# Nanobody mutations against a Methanospirillum PAS domain

A helical glutamate carries the charge behind the starting salt bridge between this nanobody and its target, a PAS domain-containing protein from Methanospirillum. Every structure and binding outcome here is a computed prediction, not a measurement.

Target: MEYGNLIFDGIIFDDTDRRKRDELVRLLAKISDEFPASVTVHDYDGNMLYANEQTFLLHGYTSQEFLSKNLHELDALESEQLINERMKMLQERNEIEFDAEHYHKNGSIIPLHVFVKKIAWEGKDVLLSIATRLTP

Starting nanobody: QVQLQESGGGLVQPGGSLRLSCAASGSSISSYNMGWYRQAPGKQREPVAISYPSGITRYAEPVKGRFTISRDNAQNKVYLQMNSLKPEDTAVYYCWLRIGYAGSESWGQGTQVTVSS

Structure prediction before any mutation:
């Protein structure tokens, strides 16, 4: 434990609360990185704001390489013709699911099941995407 | 609003080549997704080739190895070089752009490409 009287514990509580917050942030980051699916957050322009470790492993990129990319650089061509319908449904439902394909860094196709949800972050709407590799 | 104007369509024999050009006006295309769609009679419009601002290009499977998309940001133009043309490539070809991943789209009026013997 911390220390003697409540006044000192109050000061320690402030430092202890910061320590507990830092520990929680580390745990949440670990959970995200161990989660067995690709987790990304991107803006409406497709710029990556966040991606977990499984996203990098799935696509064959380093974190630096992946986070510098726009989402359309990963999508197969077929997705371009579907984006308007998907965005319309997302506006109506705040969340959608669909099957899609991404390109691995080596050029191969990654078949995915994708869940997208609109979430609020710092006063803006952003898109949370969870993608699971489809396997036979 | 960006306006798109296609040119270069026409009648060509199987095995021939055509080069489509798309001139954009109203804004620079350097940051836009640019490309070509086509619509054959009785079919839905489908993507053919797309050029992304990063320099990445994507092609529909039936045209891979035969078609090449390129862009000239200085002249605000996008091109589609179509080689080894087949009757199945007969369609109206539309220049297309999209601002960002989920942004506004613009379409040209279309240019007819007809491949027949």
């Amino acid at each position: 434990m911390e220390y003697g009287n409540l006044i000192f514990d109050g000061i320690i509580f402030d430092d202890t609360d910061r320590r507990k917050r830092d520990e929680l942030v580390r745990l949440l980051a670990k959970i995200s990185d161990e989660f067995p699916a690709s987790v990304t957050v991107h803006d409406y322009d497709g710029n990556m704001l966040y991606a977990n470790e499984q996203t990098f492993l799935l696509h064959g990129y380093t974190s630096q390489e992946f986070l510098s990319k726009n989402l359309h650089e990963l999508d197969a061509l077929e997705s371009e013709q579907l984006i308007n319908e998907r965005m319309k449904m997302l506006q109506e439902r705040n969340e959608i699911e669909f099957d899609a394909e991404h390109y691995h860094k080596n050029g191969s196709i990654i078949p995915l099941h994708v869940f997208v949800k609109k979430i609020a972050w710092e006063g803006k709407d952003v898109l949370l995407s969870i993608a699971t590799r489809l396997t036979p | 609003q960006v306006q798109l104007q296609e040119s270069g369509g026409g009648l060509v024999q199987p095995g021939g080549s055509l080069r489509l050009s798309c001139a954009a006006s109203g804004s620079s295309i350097s940051s836009y997704n640019m490309g070509w769609y086509r619509q054959a009679p009785g079919k839905q419009r489908e993507p053919v080739a797309i050029s992304y601002p990063s320099g990445i290009t994507r092609y529909a499977e039936p045209v891979k190895g035969r078609f090449t998309i390129s862009r000239d940001n200085a002249q605000n133009k996008v091109y589609l070089q179509m080689n080894s043309l087949k009757p199945e490539d007969t369609a109206v070809y539309y220049c297309w752009l999209r601002i960002g991943y989920a942004g506004s789209e613009s379409w040209g009026q279309g240019t007819q490409v007809t491949v027949s013997s």

Numbering is sequential along each chain, with no antibody scheme. The glutamate is the target's Glu80, in a site of helices and loops that also includes His72, Glu73 and Asn84. All mutations are in the binder, and each candidate is made from and compared with the parent, the best design so far.

## 1. Position 98

With arginine 98 to phenylalanine, predicted affinity is lower than the parent's. In CDR3, Arg98 forms the salt bridge with the target's Glu80, and the candidate has no reliable pose. An uncharged ring cannot pair with a carboxylate, which probably explains the loss.

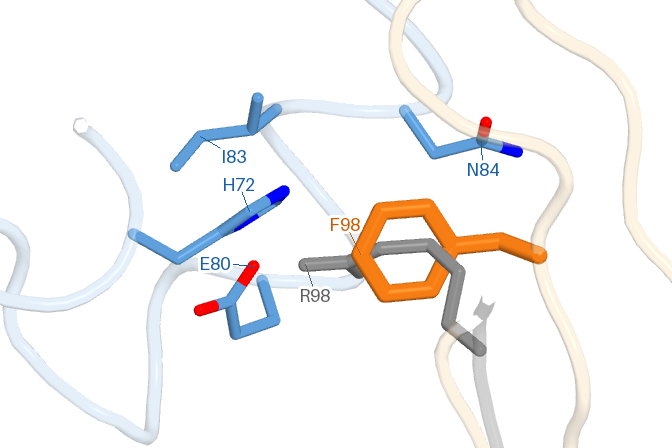
Arginine 98 to phenylalanine near the target's His72, Glu80 and Asn84, with the old side chain gray, the new one orange and target residues blue. These views use one predicted model apiece and draw its polar contacts as dashes; only those that persist from model to model count as bonds in the text.

## 2. Positions 58 and 101

Arginine 58 to phenylalanine with tyrosine 101 to aspartate greatly worsens predicted affinity. Arg58, in CDR2, hydrogen-bonds to the target's Glu73 backbone and rests against its Tyr103. Tyr101, in CDR3, lies against the target's Asp45, Gly46, Leu71, His72 and Ile83 and hydrogen-bonds to Asp75.

No dependable pose emerges. Phenylalanine cannot donate the backbone bond, and aspartate brings negative charge to an acidic neighborhood, so either could be responsible.

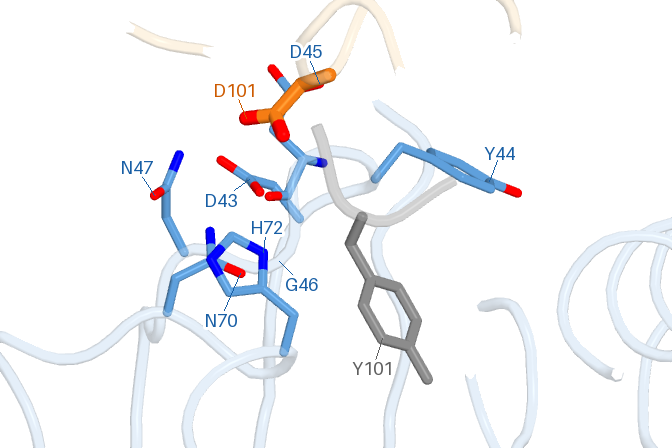
Tyrosine 101 to aspartate, laid onto the parent's pose near the target's Asp45, Gly46 and His72.

## 3. Position 33

Asparagine 33 to aspartate likely gives a looser binder. Asn33, in CDR1, hydrogen-bonds to the target's His72, whereas the candidate's placement is uncertain. The shape hardly changes, suggesting that the added charge or the lost amide donor is at fault.

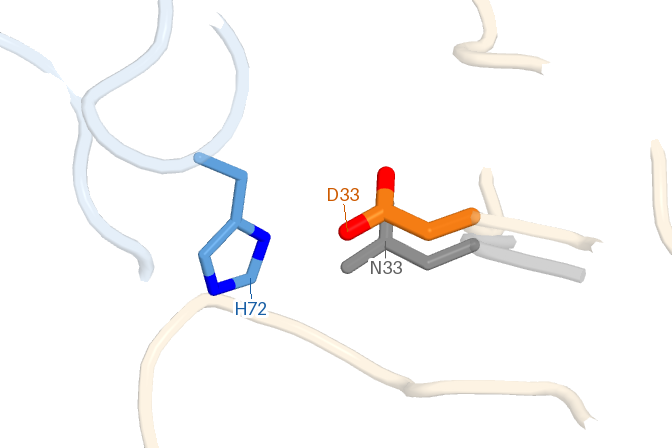
Asparagine 33 to aspartate beside the target's His72.

## 4. Position 52

There is reason to expect that tyrosine 52 to aspartate makes binding much weaker. This CDR2 ring packs against the target's His72 and Glu80 and hydrogen-bonds to the latter. The candidate finds no clear pose, plausibly because aspartate removes the ring and faces a like charge.

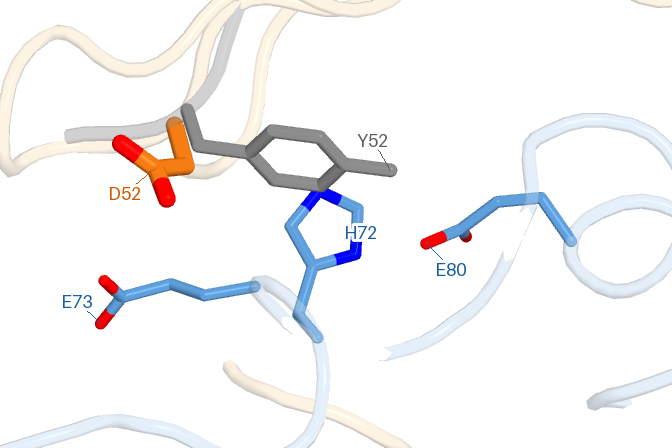
Tyrosine 52 to aspartate near the target's His72, Glu73 and Glu80.

## 5. Positions 58, 101 and 105

With arginine 58 to asparagine, tyrosine 101 to glycine and glutamate 105 to glycine, the candidate ends up binding far worse in the prediction. It cannot be placed reliably. Arg58's reach and Tyr101's broad packing surface both go, as does the CDR3 side chain that hydrogen-bonds to the target's Asn84. Their shares of the loss cannot be separated.

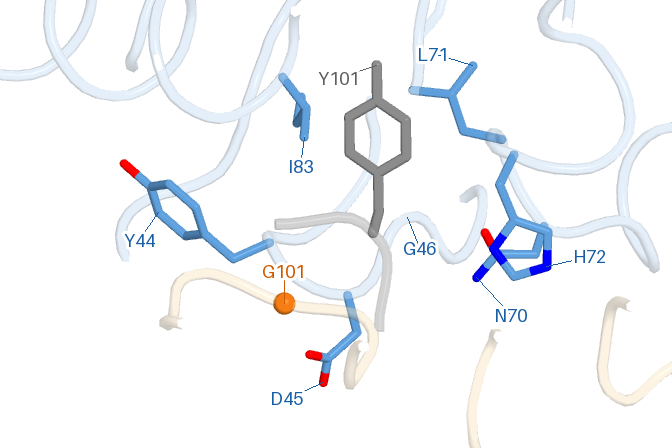
Tyrosine 101 to glycine, laid onto the parent's pose near the target's Asp45, Leu71, His72 and Ile83.

## 6. Positions 50 and 58

Set against the parent, isoleucine 50 to valine with arginine 58 to tyrosine shows far inferior predicted binding. Ile50, in CDR2, touches the target's Leu77 and Glu80. The new pose is unresolved, but valine may fall short of those residues, and tyrosine may not reproduce arginine's bond to the target's Glu73 backbone.

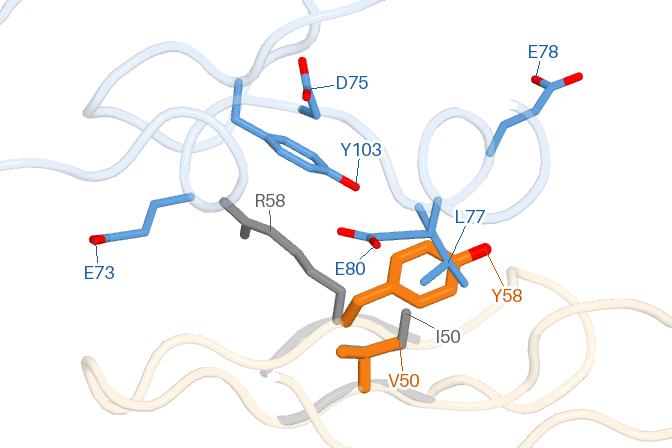
Arginine 58 to tyrosine and isoleucine 50 to valine, laid onto the parent's pose near the target's Glu73, Leu77, Glu80 and Tyr103.

## 7. Position 98

For arginine 98 to proline, computed affinity is much lower than the parent's. No trustworthy pose results. Like phenylalanine, proline offers the target's Glu80 no charge, and its constrained backbone may also distort CDR3.

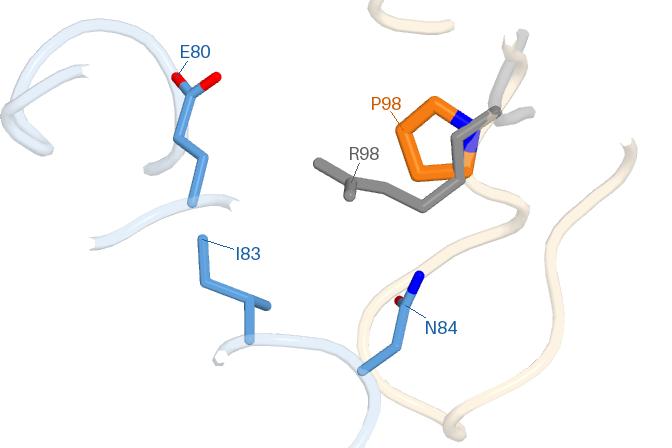
Arginine 98 to proline near the target's Glu80, Ile83 and Asn84.

## 8. Position 98

Arginine 98 to lysine improves predicted affinity. Lys98 keeps the salt bridge with the target's Glu80 and adds a hydrogen bond to Asn84, so its compact charged tip seems to suit both partners.

Elsewhere, the binder's Trp96 gains packing on the target's Glu80 as Tyr52 loses it. The binder's Arg58 reaches the target's Leu77, and the binder's Gly103 backbone bonds to Asn84. This candidate becomes the parent.

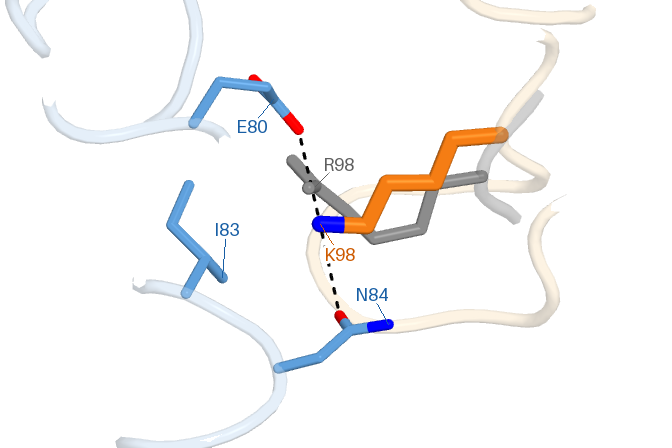
Arginine 98 to lysine near the target's Glu80, Ile83 and Asn84.

## 9. Positions 56 and 104

Isoleucine 56 to leucine with serine 104 to proline likely gives a tighter binder. Leu56, in CDR2, rests on the target's Glu73 just as isoleucine does, and neither residue at 104 holds a steady contact. Proline might stiffen CDR3, but the contacts do not explain the gain. Both mutations carry forward.

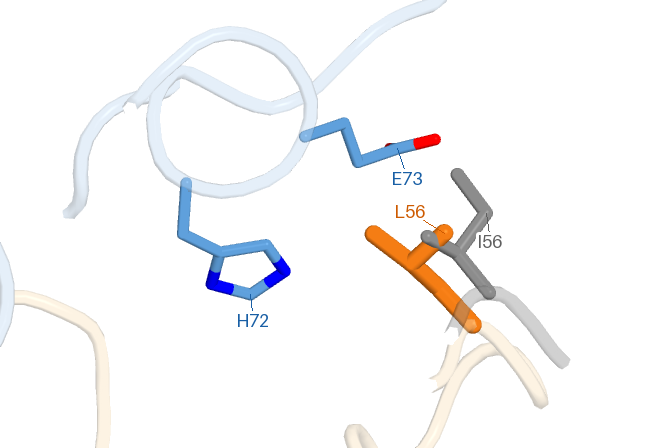
Isoleucine 56 to leucine beside the target's His72 and Glu73.

## 10. Positions 50 and 98

Isoleucine 50 to asparagine with lysine 98 to leucine is expected to make binding much weaker. The candidate lacks a credible pose. Asparagine replaces a hydrophobic partner for the target's Leu77, while leucine can bond to neither Glu80 nor Asn84. The result fits a need for positive charge at 98 without isolating it.

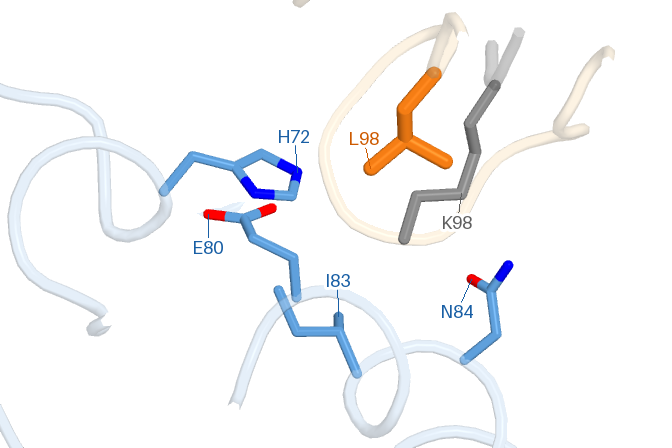
Lysine 98 to leucine near the target's His72, Glu80 and Asn84.

## 11. Positions 56 and 101

As for leucine 56 to arginine with tyrosine 101 to leucine, modelled binding ends up far worse. Arginine might seem a good match for the target's Glu73, yet no firm pose appears. Leucine at 101 lacks both the flat ring and the hydroxyl that bonds to the target's Asp75, which could outweigh any benefit at 56.

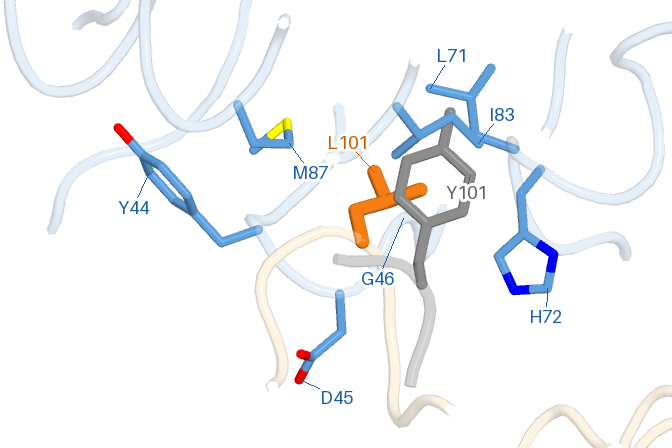
Tyrosine 101 to leucine near the target's Asp45, Leu71, His72 and Ile83.

## 12. Positions 52, 96 and 102

Combining tyrosine 52 to asparagine, tryptophan 96 to histidine and alanine 102 to tyrosine gives predicted binding far inferior to the parent's. In CDR3, Ala102 touches only the target's Met87, whereas Tyr102 also reaches His42, Tyr44, Ile83 and Leu127 and hydrogen-bonds to His42. The binder's Tyr101 adds a backbone bond to the target's Asp45 and packing on Asp75.

However, Asn52 only grazes the target's His72 and Glu73, with no bond to Glu80, and His96 makes no lasting contact. The binder also loses Lys98's salt bridge and Gly103's bond to Asn84. New contacts at the edge apparently cannot repay these losses around Glu80.

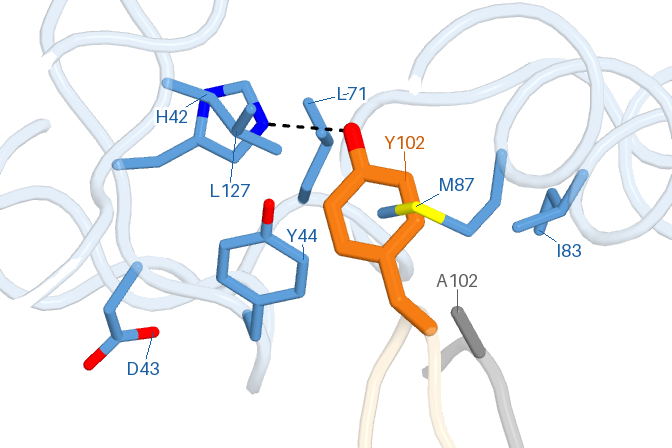
Alanine 102 to tyrosine among the target's His42, Tyr44, Ile83, Met87 and Leu127.

## 13. Positions 28, 103 and 105

With serine 28 to threonine, glycine 103 to isoleucine and glutamate 105 to glycine, predicted affinity is higher than the parent's. Position 28, in CDR1, has no steady contact either way. The binder's Ile103 gives up the backbone bond to the target's Asn84 and only brushes it. Glu105 itself barely reaches Asn84 in the parent, while Gly105 bonds through its backbone to the target's Glu80.

In CDR2, Tyr52 gains packing and Ser54 a hydrogen bond on the target's Glu73, while Ile50's packing and Tyr52's bond on Glu80 disappear. Lys98 now also touches the target's His72. Removing an acid near Glu80 may help, although Gly105 also occurs in candidate 5 and no mutation is isolated. All three carry forward.

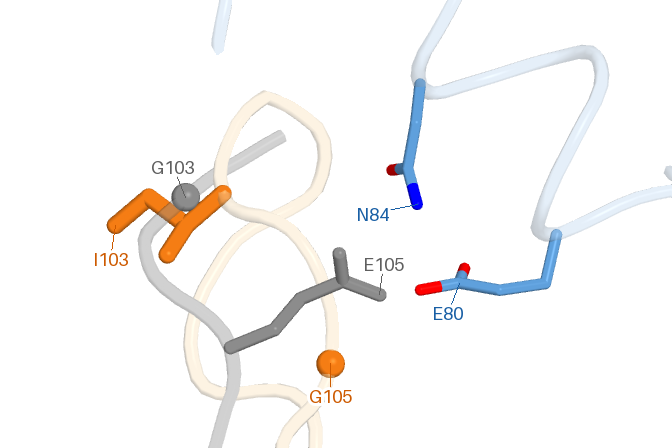
Glutamate 105 to glycine and glycine 103 to isoleucine near the target's Glu80 and Asn84.

## 14. Positions 56 and 58

Leucine 56 to phenylalanine with arginine 58 to lysine sharply worsens computed affinity. The pose is uncertain. Lysine retains the charge but lacks the flat guanidinium suited to meeting the target's Glu73 backbone and Tyr103. Phenylalanine could also crowd Glu73.

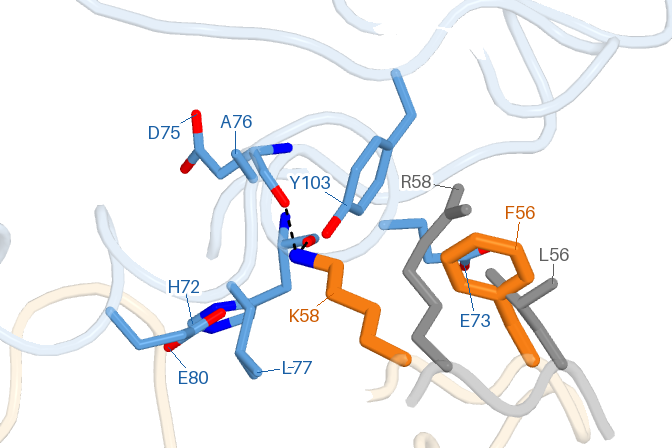
Arginine 58 to lysine and leucine 56 to phenylalanine near the target's Glu73, Leu77 and Tyr103.

## 15. Position 96

Tryptophan 96 to arginine likely gives a far looser binder. Trp96, at the base of CDR3, lies against the target's Glu80, and arginine yields no convincing pose despite its complementary charge. The large ring probably matters for packing or loop support, consistent with histidine's lost contact in candidate 12.

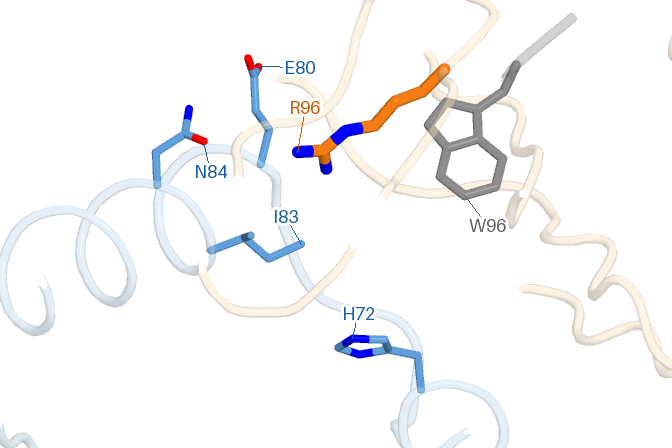
Tryptophan 96 to arginine near the target's His72, Glu80 and Asn84.

## 16. Position 52

There is reason to expect much weaker binding from tyrosine 52 to lysine. Tyr52 now rests on the target's His72 and Glu73, and the candidate cannot be positioned with confidence. Since aspartate also fares poorly here, as does asparagine in combination, the ring seems more important than either charge.

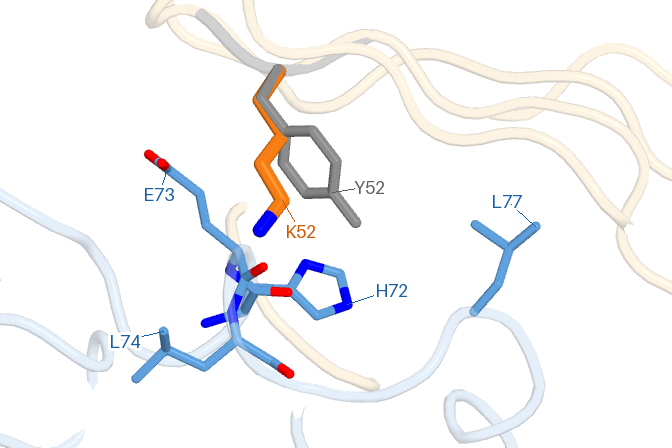
Tyrosine 52 to lysine, laid onto the parent's pose near the target's His72, Glu73 and Leu77.

## 17. Positions 56 and 105

With leucine 56 to isoleucine and glycine 105 to alanine, the candidate is predicted to bind far worse. No secure pose is found. Isoleucine packs on the target's Glu73 in earlier parents, so suspicion falls on alanine, whose methyl could disturb the backbone bond to Glu80. Neither is tested alone.

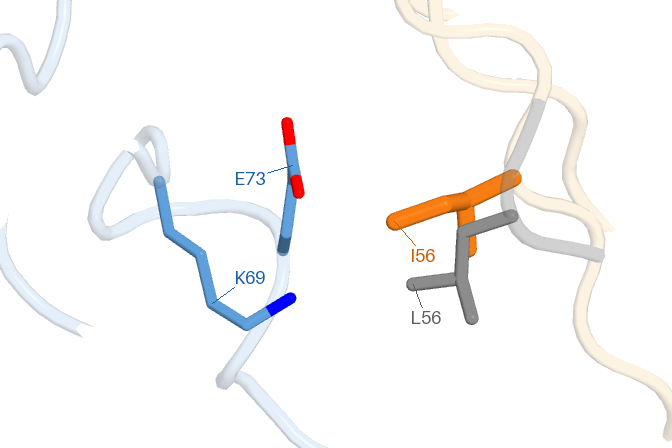
Leucine 56 to isoleucine near the target's Lys69 and Glu73.

## What the target favors

Candidate 13 is the best design, with a confidently modelled interface and predicted binding far better than the start. It carries Thr28, Leu56, Lys98, Ile103, Pro104 and Gly105.

Final nanobody: QVQLQESGGGLVQPGGSLRLSCAASGSTISSYNMGWYRQAPGKQREPVAISYPSGLTRYAEPVKGRFTISRDNAQNKVYLQMNSLKPEDTAVYYCWLKIGYAIPGSWGQGTQVTVSS

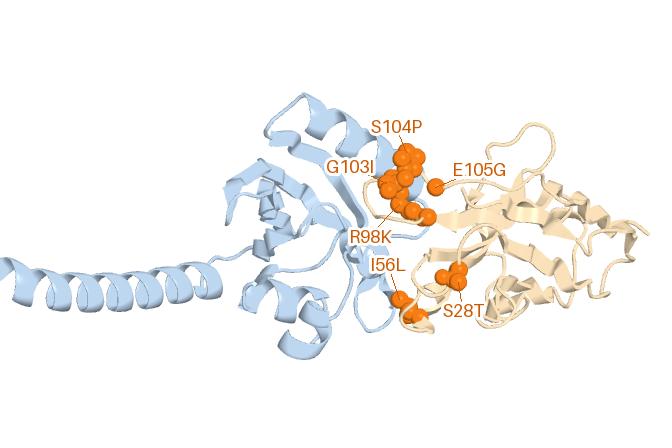
The final complex, with the target pale blue, the binder pale orange and side chains that differ from the start as orange spheres.

Around the target's Glu80 and Asn84, the predictions favor positive charge at binder position 98, lysine over arginine, with tryptophan packing at 96. Over the target's His72, they favor a tyrosine ring at 52 and a neutral amide at 33. Single mutations support each of these preferences.

Combined mutations give less certain support to binder Tyr101 against the target's Leu71, Asp75 and Ile83, and to Ile50 against Leu77. The same holds for Leu56 and Arg58 at the target's Glu73, and for Gly105, whose backbone meets Glu80.

The predictions argue against uncharged residues at 98, aspartate at 33 or 52, and trading contacts around Glu80 for peripheral ones. Although the site is acidic, they also disfavor replacing the rings at 52 or 96 with positive charge.